# Side-chain requirements of a minibinder against UPF0102 protein NMB2089

The binding site on NMB2089, a UPF0102 protein from Neisseriales, posed a problem of mixed chemistry. Nonpolar side chains lay among charged groups, amides and exposed loop backbone, so a binder had to cover hydrophobic surface while accommodating polar neighbours that would otherwise face water.

Target sequence: MRLNHKQGEAGEDAALAFLQSQGCTLLARNWHCAYGEIDLIVKNGGMILFVEVKYRKNRQFGGVAYSISPSKLLKLQRSVEYYLQQNRLTNVPCRLDAVLIEGSRPPEWIQNITG

Starting minibinder sequence: NQQERFRKMKEEVIELIKVASDFFIEKIEAGKSPSKVMFAKNNVVNNIKKLIRIIIAERKAQQ

The predicted pose of the binder on its target:
Amino acid sequence: MRLNHKQGEAGEDAALAFLQSQGCTLLARNWHCAYGEIDLIVKNGGMILFVEVKYRKNRQFGGVAYSISPSKLLKLQRSVEYYLQQNRLTNVPCRLDAVLIEGSRPPEWIQNITG
Amino acid sequence: NQQERFRKMKEEVIELIKVASDFFIEKIEAGKSPSKVMFAKNNVVNNIKKLIRIIIAERKAQQ
Repeated sequence: MRLNHKQGEAGEDAALAFLQSQGCTLLARNWHCAYGEIDLIVKNGGMILFVEVKYRKNRQFGGVAYSISPSKLLKLQRSVEYYLQQNRLTNVPCRLDAVLIEGSRPPEWIQNITG
Repeated sequence: NQQERFRKMKEEVIELIKVASDFFIEKIEAGKSPSKVMFAKNNVVNNIKKLIRIIIAERKAQQ
């Protein structure tokens, strides 16, 4: 759907602008490999952040702000491994993060989405 | 209902722990770089912590 496509681009643009305002620098956007896709890859100090951009649809339950699905985690793990290998990154800290987009509200940065 | 939601959340996080654990064991057995090993380890630890938080929230909801 064209409307969904344009909303996705706007959400990713907003997420990137937000992360850059927080001191992150862009390494890759919409990065693809054989195992899957990573929405944003940014550097924050000495750490590389692999960022999922999500539109908030449901209220959180049980105090969990964001939950990645098992099938998505499987793909993300392989994709991160591929990125690290391709870029010869052997001793750099990494984290999975999310940026939640909810209408016109400021983006919400969820650090360390696996925890 | 709330009990069913907690049950589904726990089941999903348990599956996340399995996915993360399989990946971590694979990196250890293959002798992968510190970045890959630490990334995989953190995914396991963080999902275990998430499960614990869900269990605590469930018990509070029953009080």

The binder met this surface with two helices. The first ran along the target helix bearing Pro70, Leu73, Arg78 and Glu81, while the second reached the target's Thr90 loop, the strand containing Cys94 and Leu96, and the region around Thr114. Each mutant was built on the current lead and compared with it. All effects on binding were estimated from modelled structures, and none was tested by experiment.

## 1. Glutamine in place of Lys27

With glutamine in place of the binder's Lys27, predicted affinity was much higher. The lysine, on the first helix, had formed a salt bridge with target Glu81 but also lay near the positive charge of target Arg78. The neutral glutamine only grazed Glu81, suggesting that relief from repulsion outweighed the lost ion pair. This mutant became the current lead.

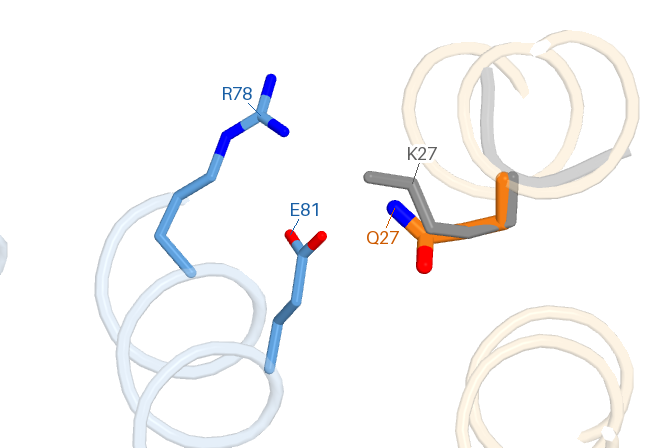
Glutamine (orange) in place of binder Lys27 (gray), with target Arg78 and Glu81 (blue). Dashes in these pictures mark polar contacts in a single prediction; the text counts only contacts that most of the models share.

## 2. Glutamate in place of Phe39

Glutamate in place of Phe39, on the binder's second helix, was predicted to be severely damaging. The phenyl ring had rested against target Val80, Cys94 and Leu96, whereas the mutant could not be placed reliably. A carboxylate would probably gain little from this nonpolar patch in return for shedding its water.

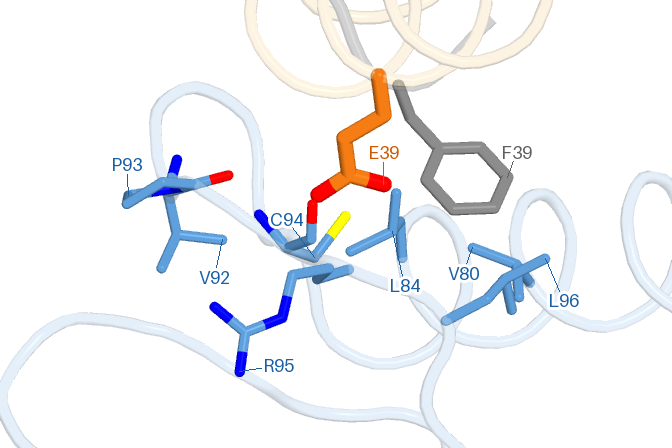
Glutamate in place of Phe39, overlaid on the earlier pose, with target residues including Val80, Cys94 and Leu96.

## 3. Arginine in place of Phe23 and leucine in place of Lys36

Arginine in place of the binder's Phe23, together with leucine in place of Lys36, was predicted to weaken binding greatly. Phe23, on the first helix, had lain across target Gln77, Arg78 and Glu81. Arginine paired with Glu81 but brought positive charge close to Arg78, whose salt bridge with binder Glu26 disappeared. On the second helix, leucine kept the lysine's contacts with target Glu81, Leu84 and Gln85, but lost the hydrogen bond to Gln85. This mutant alone could not apportion the damage between the edits.

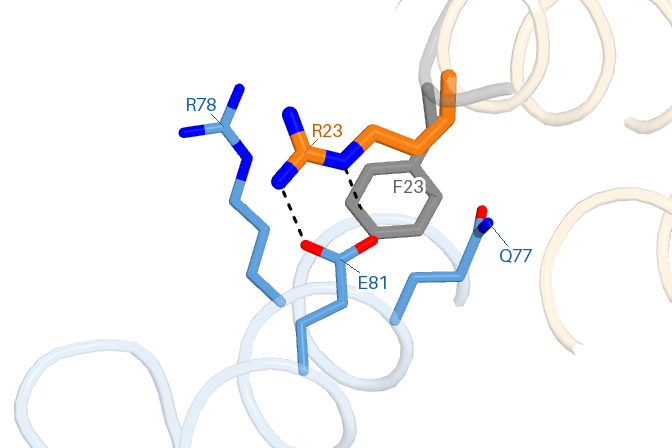
Arginine in place of Phe23, with target Gln77, Arg78 and Glu81.

## 4. Tyrosine in place of Pro34

Tyrosine in place of Pro34, at the start of the binder's second helix, left predicted affinity essentially unchanged. Proline had scarcely reached target Thr90 and Asn91. Tyrosine, which has the backbone NH that proline lacks, made a main-chain hydrogen bond with Thr90 and leaned against Asn91. The added contacts brought no evident advantage, and proline was kept.

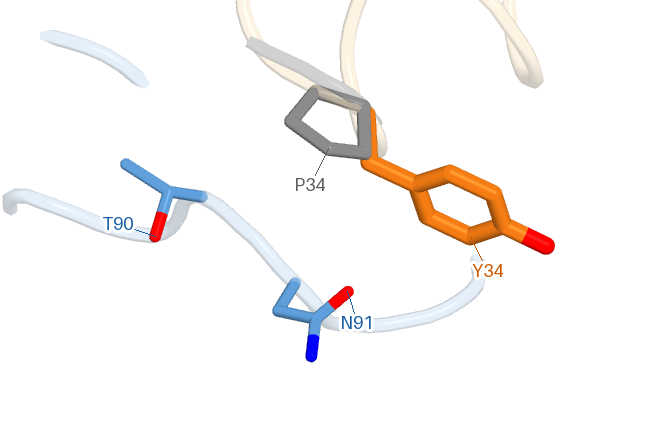
Tyrosine in place of Pro34, beside target Thr90 and Asn91.

## 5. Phenylalanine in place of Leu16

The modelled interface deteriorated sharply with phenylalanine in place of Leu16 on the binder's first helix. Leucine had fitted against target Ile68, Pro70 and Leu73. The ring kept these neighbours and added Ser69, but binder Glu12 lost contact with Pro70, and binder Arg53 lost its hydrogen bond to the backbone of target Gly115. The extra bulk may have shifted how the binder sat.

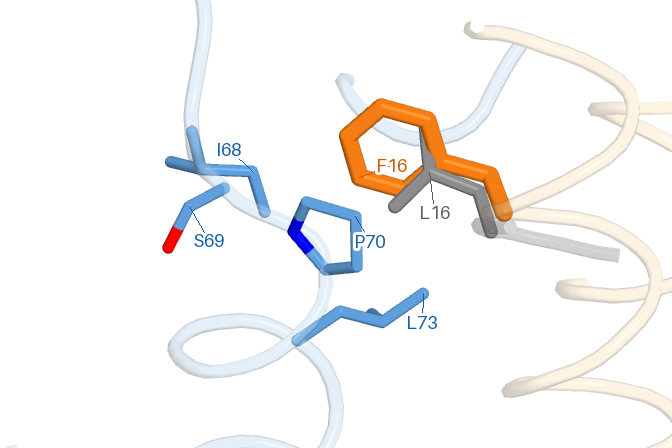
Phenylalanine in place of Leu16, with target Ile68, Ser69, Pro70 and Leu73.

## 6. Valine in place of Phe23

Predicted affinity was far lower with valine in place of the binder's Phe23. No dependable arrangement of the complex emerged, so the new contacts were unknown. Although hydrophobic, valine was probably too short to span target Gln77, Arg78 and Glu81 as the ring had, and its β-branching is less suited to a helix.

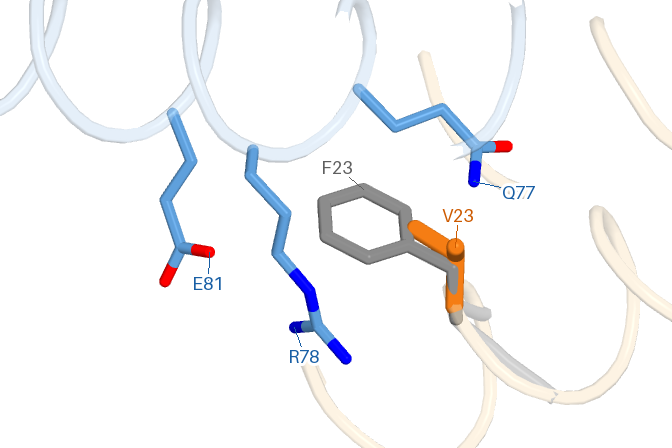
Valine in place of Phe23, superimposed on the earlier pose, with target Gln77, Arg78 and Glu81.

## 7. Arginine in place of Phe23

On its own, arginine in place of the binder's Phe23 was predicted to be highly damaging. It touched target Gln77 and again paired with Glu81 while lying close to Arg78. Salt bridges from binder Glu26 to Arg78 and from binder Lys32 to Glu81 were lost, as was contact between binder Val19 and target Leu73. The new charge apparently disrupted existing pairs, which could suffice to explain mutant 3.

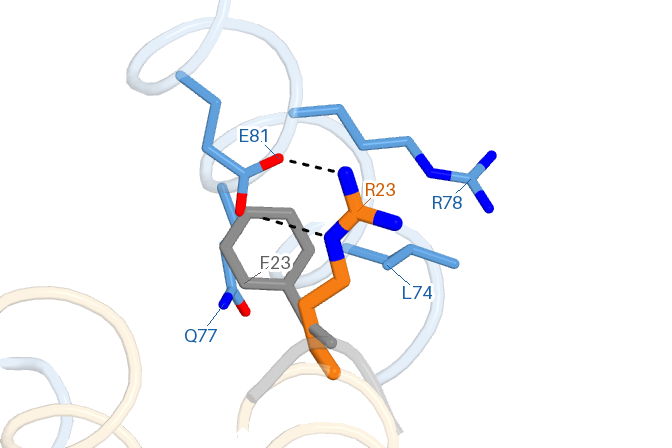
Arginine in place of Phe23, with target Leu74, Gln77, Arg78 and Glu81.

## 8. Glutamate in place of Phe23

Glutamate in place of the binder's Phe23 was predicted to weaken binding drastically, and the mutant's position on the target was uncertain. An acid might attract target Arg78, but would also face Glu81. Since both charges and a small hydrophobe had fared poorly, the broad, neutral surface of the ring seemed to be what mattered.

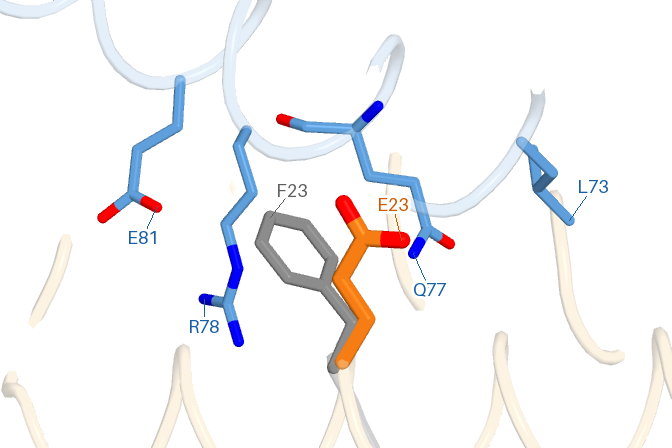
Glutamate in place of Phe23, laid over the earlier pose, with target Leu73, Gln77, Arg78 and Glu81.

## 9. Aspartate in place of Glu12 and phenylalanine in place of Leu16

Combining aspartate in place of Glu12 with phenylalanine in place of Leu16 gave much lower predicted affinity. Both original residues, on the binder's first helix, had touched target Pro70, but the mutant yielded no trustworthy geometry. Phenylalanine had already been unfavourable alone, so the effect of shortening the acid remained unresolved.

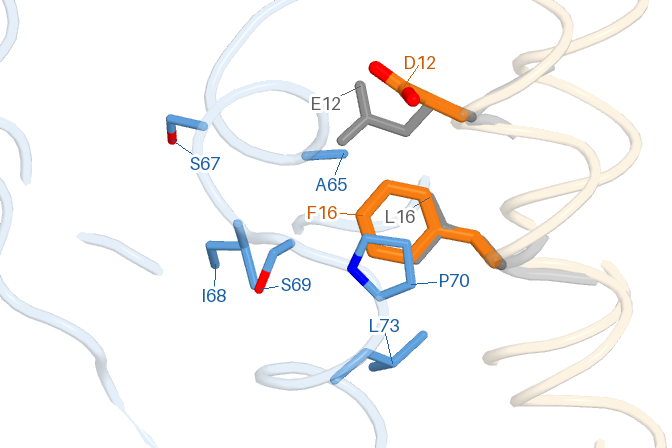
Phenylalanine in place of Leu16 and aspartate in place of Glu12, with target residues including Ile68, Pro70 and Leu73.

## 10. Methionine in place of Phe39

With methionine in place of the binder's Phe39, the modelled interface deteriorated severely, and no reliable contacts could be assigned. Taken with the glutamate result, this suggested that target Val80, Cys94 and Leu96 favoured the size and rigidity of a ring as well as its hydrophobicity.

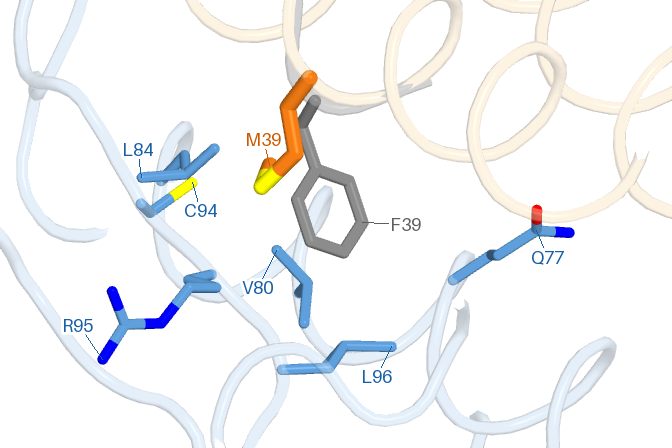
Methionine in place of Phe39, overlaid on the earlier pose, with target residues including Val80, Cys94 and Leu96.

## 11. Threonine in place of Val13 and lysine in place of Ala30

Threonine in place of Val13 and lysine in place of Ala30, both on the binder's first helix, were together predicted to be advantageous. Neither position touched the target consistently, before or after. Elsewhere, binder Asn43 and Asn47 gained hydrogen bonds to target Thr114, while binder Glu26 came near the like charge of target Glu81. The contacts did not clearly explain the gain, and neither edit could be credited alone. Both entered the current lead.

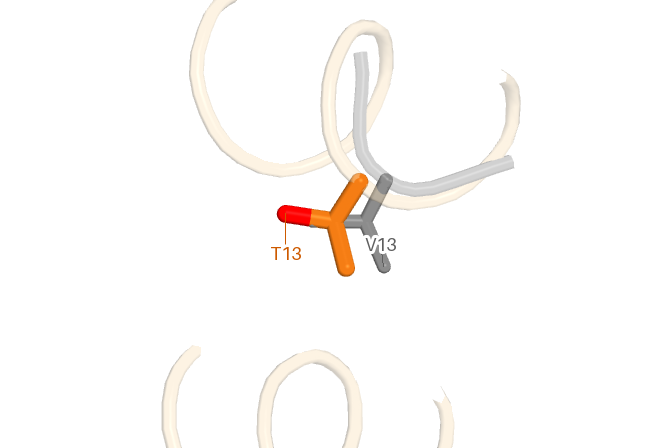
Threonine in place of Val13, with no target residue near enough to be drawn.

## 12. Leucine in place of Lys36

The modelled interface improved with leucine in place of the binder's Lys36. Leucine preserved contact with target Glu81, Leu84 and Gln85, and a hydrogen bond to Gln85 now came from binder Lys32 instead. Target Gln77 also gained contact with binder Phe39 and a hydrogen bond with binder Asn43. Leucine plausibly covered this surface without the cost of partly burying a charge. The edit joined the current lead, and its result further implicated arginine in mutant 3.

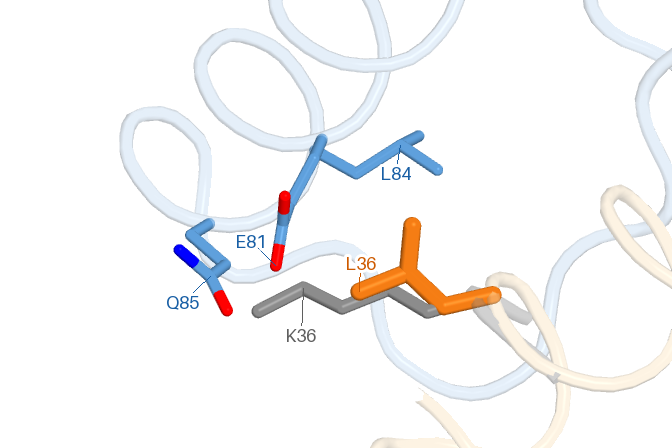
Leucine in place of Lys36, with target Glu81, Leu84 and Gln85.

## 13. Tryptophan in place of Leu16

Tryptophan in place of the binder's Leu16 lowered predicted affinity steeply. It retained leucine's neighbours, reached target Thr114 and hydrogen-bonded to the backbone of target Ile68. However, binder Asn43 and Lys50 lost their hydrogen bonds to target Gln77 and Ser67, respectively. As with phenylalanine, a larger residue appeared to gain local contact at the expense of the wider fit.

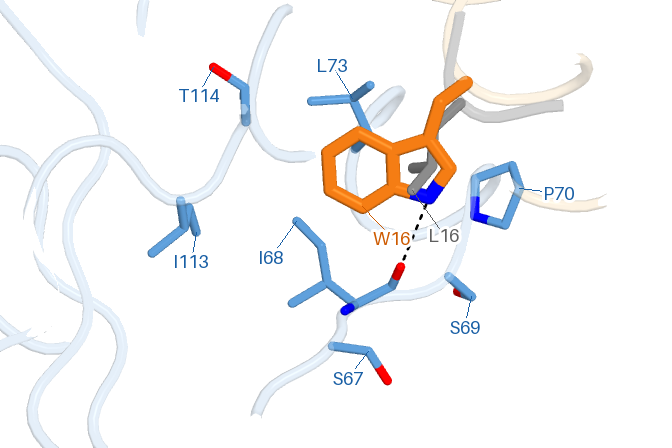
Tryptophan in place of Leu16, with target residues including Ile68, Pro70, Leu73 and Thr114.

## 14. Arginine in place of Phe23 and isoleucine in place of Asn43

Arginine in place of the binder's Phe23, paired with isoleucine in place of Asn43, was predicted to weaken binding. Arginine again bridged to target Glu81 beside Arg78. Isoleucine, on the second helix, exchanged a hydrogen bond to target Gln77 for packing against Leu73, Gln77 and Thr114. Binder Glu12 and Glu15 lost contact with target Pro70, and binder Leu16 with target Ile68. The setback was smaller than with arginine alone, but the current lead had changed, so compensation by isoleucine was not established.

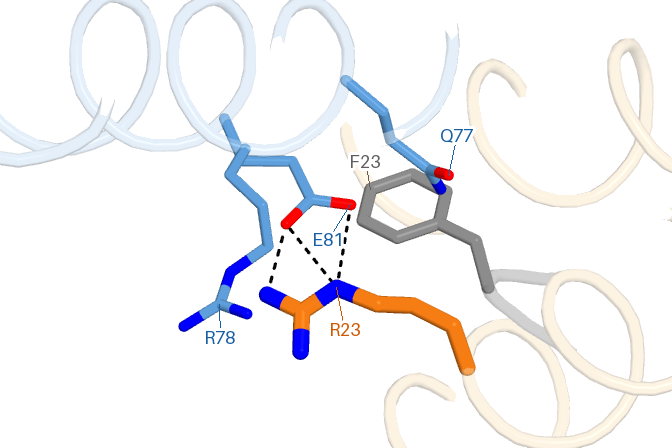
Arginine in place of Phe23, alongside target Gln77, Arg78 and Glu81.

## 15. Glutamine in place of Ala20

Predicted affinity was lower with glutamine in place of Ala20 on the binder's first helix. Alanine had only brushed target Leu73 and Gln77. Glutamine settled against Leu73, but Gln77 lost its interactions with binder Phe39 and Asn43, and binder Glu12 parted from target Pro70. The longer side chain may have crowded the space around Gln77.

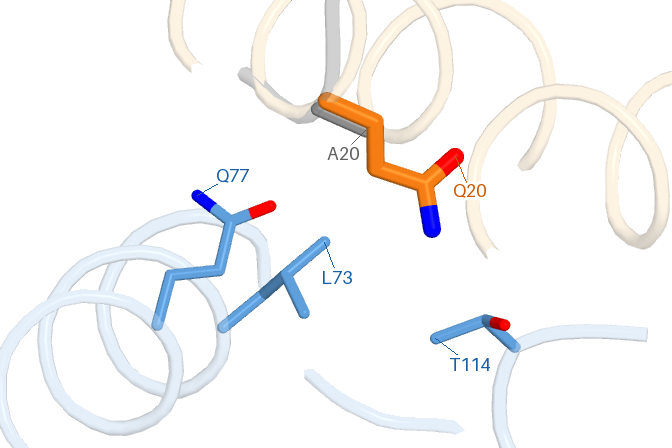
Glutamine in place of Ala20, with target Leu73, Gln77 and Thr114.

## 16. Tyrosine in place of Pro34 and isoleucine in place of Asn43

Tyrosine in place of the binder's Pro34 and isoleucine in place of Asn43 were jointly predicted to be tolerated, with no clear change. Tyrosine again made a main-chain hydrogen bond with target Thr90. Isoleucine touched target Leu73 but gave up the hydrogen bond to target Gln77, which also lost contact with binder Phe39. Gains and losses may have balanced, and neither edit was retained.

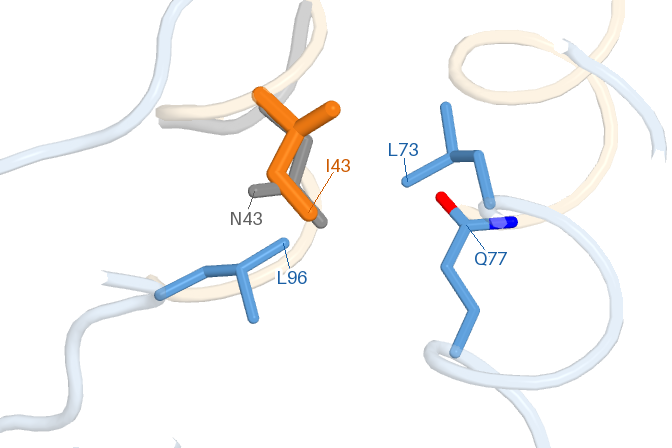
Isoleucine in place of Asn43, with target Leu73, Gln77 and Leu96.

## The final design and the preferences of the site

Mutant 12 was the best design overall, with a confidently modelled interface and much higher predicted affinity than the start. It carried threonine in place of Val13, glutamine in place of Lys27, lysine in place of Ala30 and leucine in place of Lys36.

Final sequence: NQQERFRKMKEETIELIKVASDFFIEQIEKGKSPSLVMFAKNNVVNNIKKLIRIIIAERKAQQ

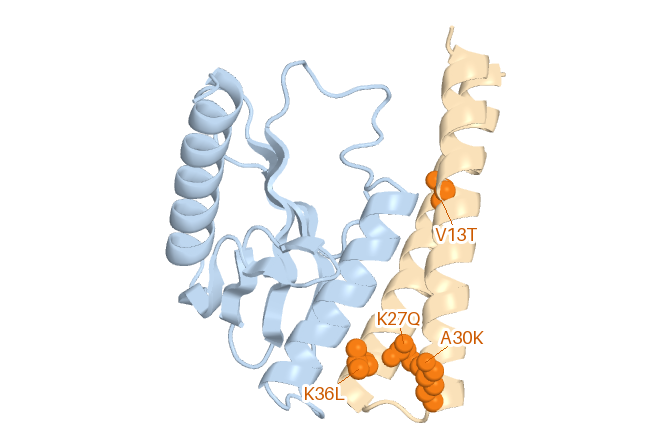
The final complex, with the target in pale blue, the binder in pale orange and side chains differing from the start as orange spheres.

The predictions favoured an interface carried by binder Leu16, Phe23 and Phe39: a moderately sized aliphatic residue against target Ile68, Pro70 and Leu73, a neutral ring across Gln77, Arg78 and Glu81, and another ring against Val80, Cys94 and Leu96. Nearby, they preferred glutamine at binder position 27 and leucine at 36 to lysine, and favoured Thr13 and Lys30 as a pair. Binder Ser35 hydrogen-bonded to the backbone of the target's Thr90 loop but was never varied, while positions 34 and 43 showed some latitude.

The changes to avoid, according to the predictions, were aromatic bulk at binder position 16, a long polar side chain at 20, and replacement of either ring with a charged or smaller residue. Added contacts were a poor guide to predicted affinity when they came at the cost of interactions elsewhere.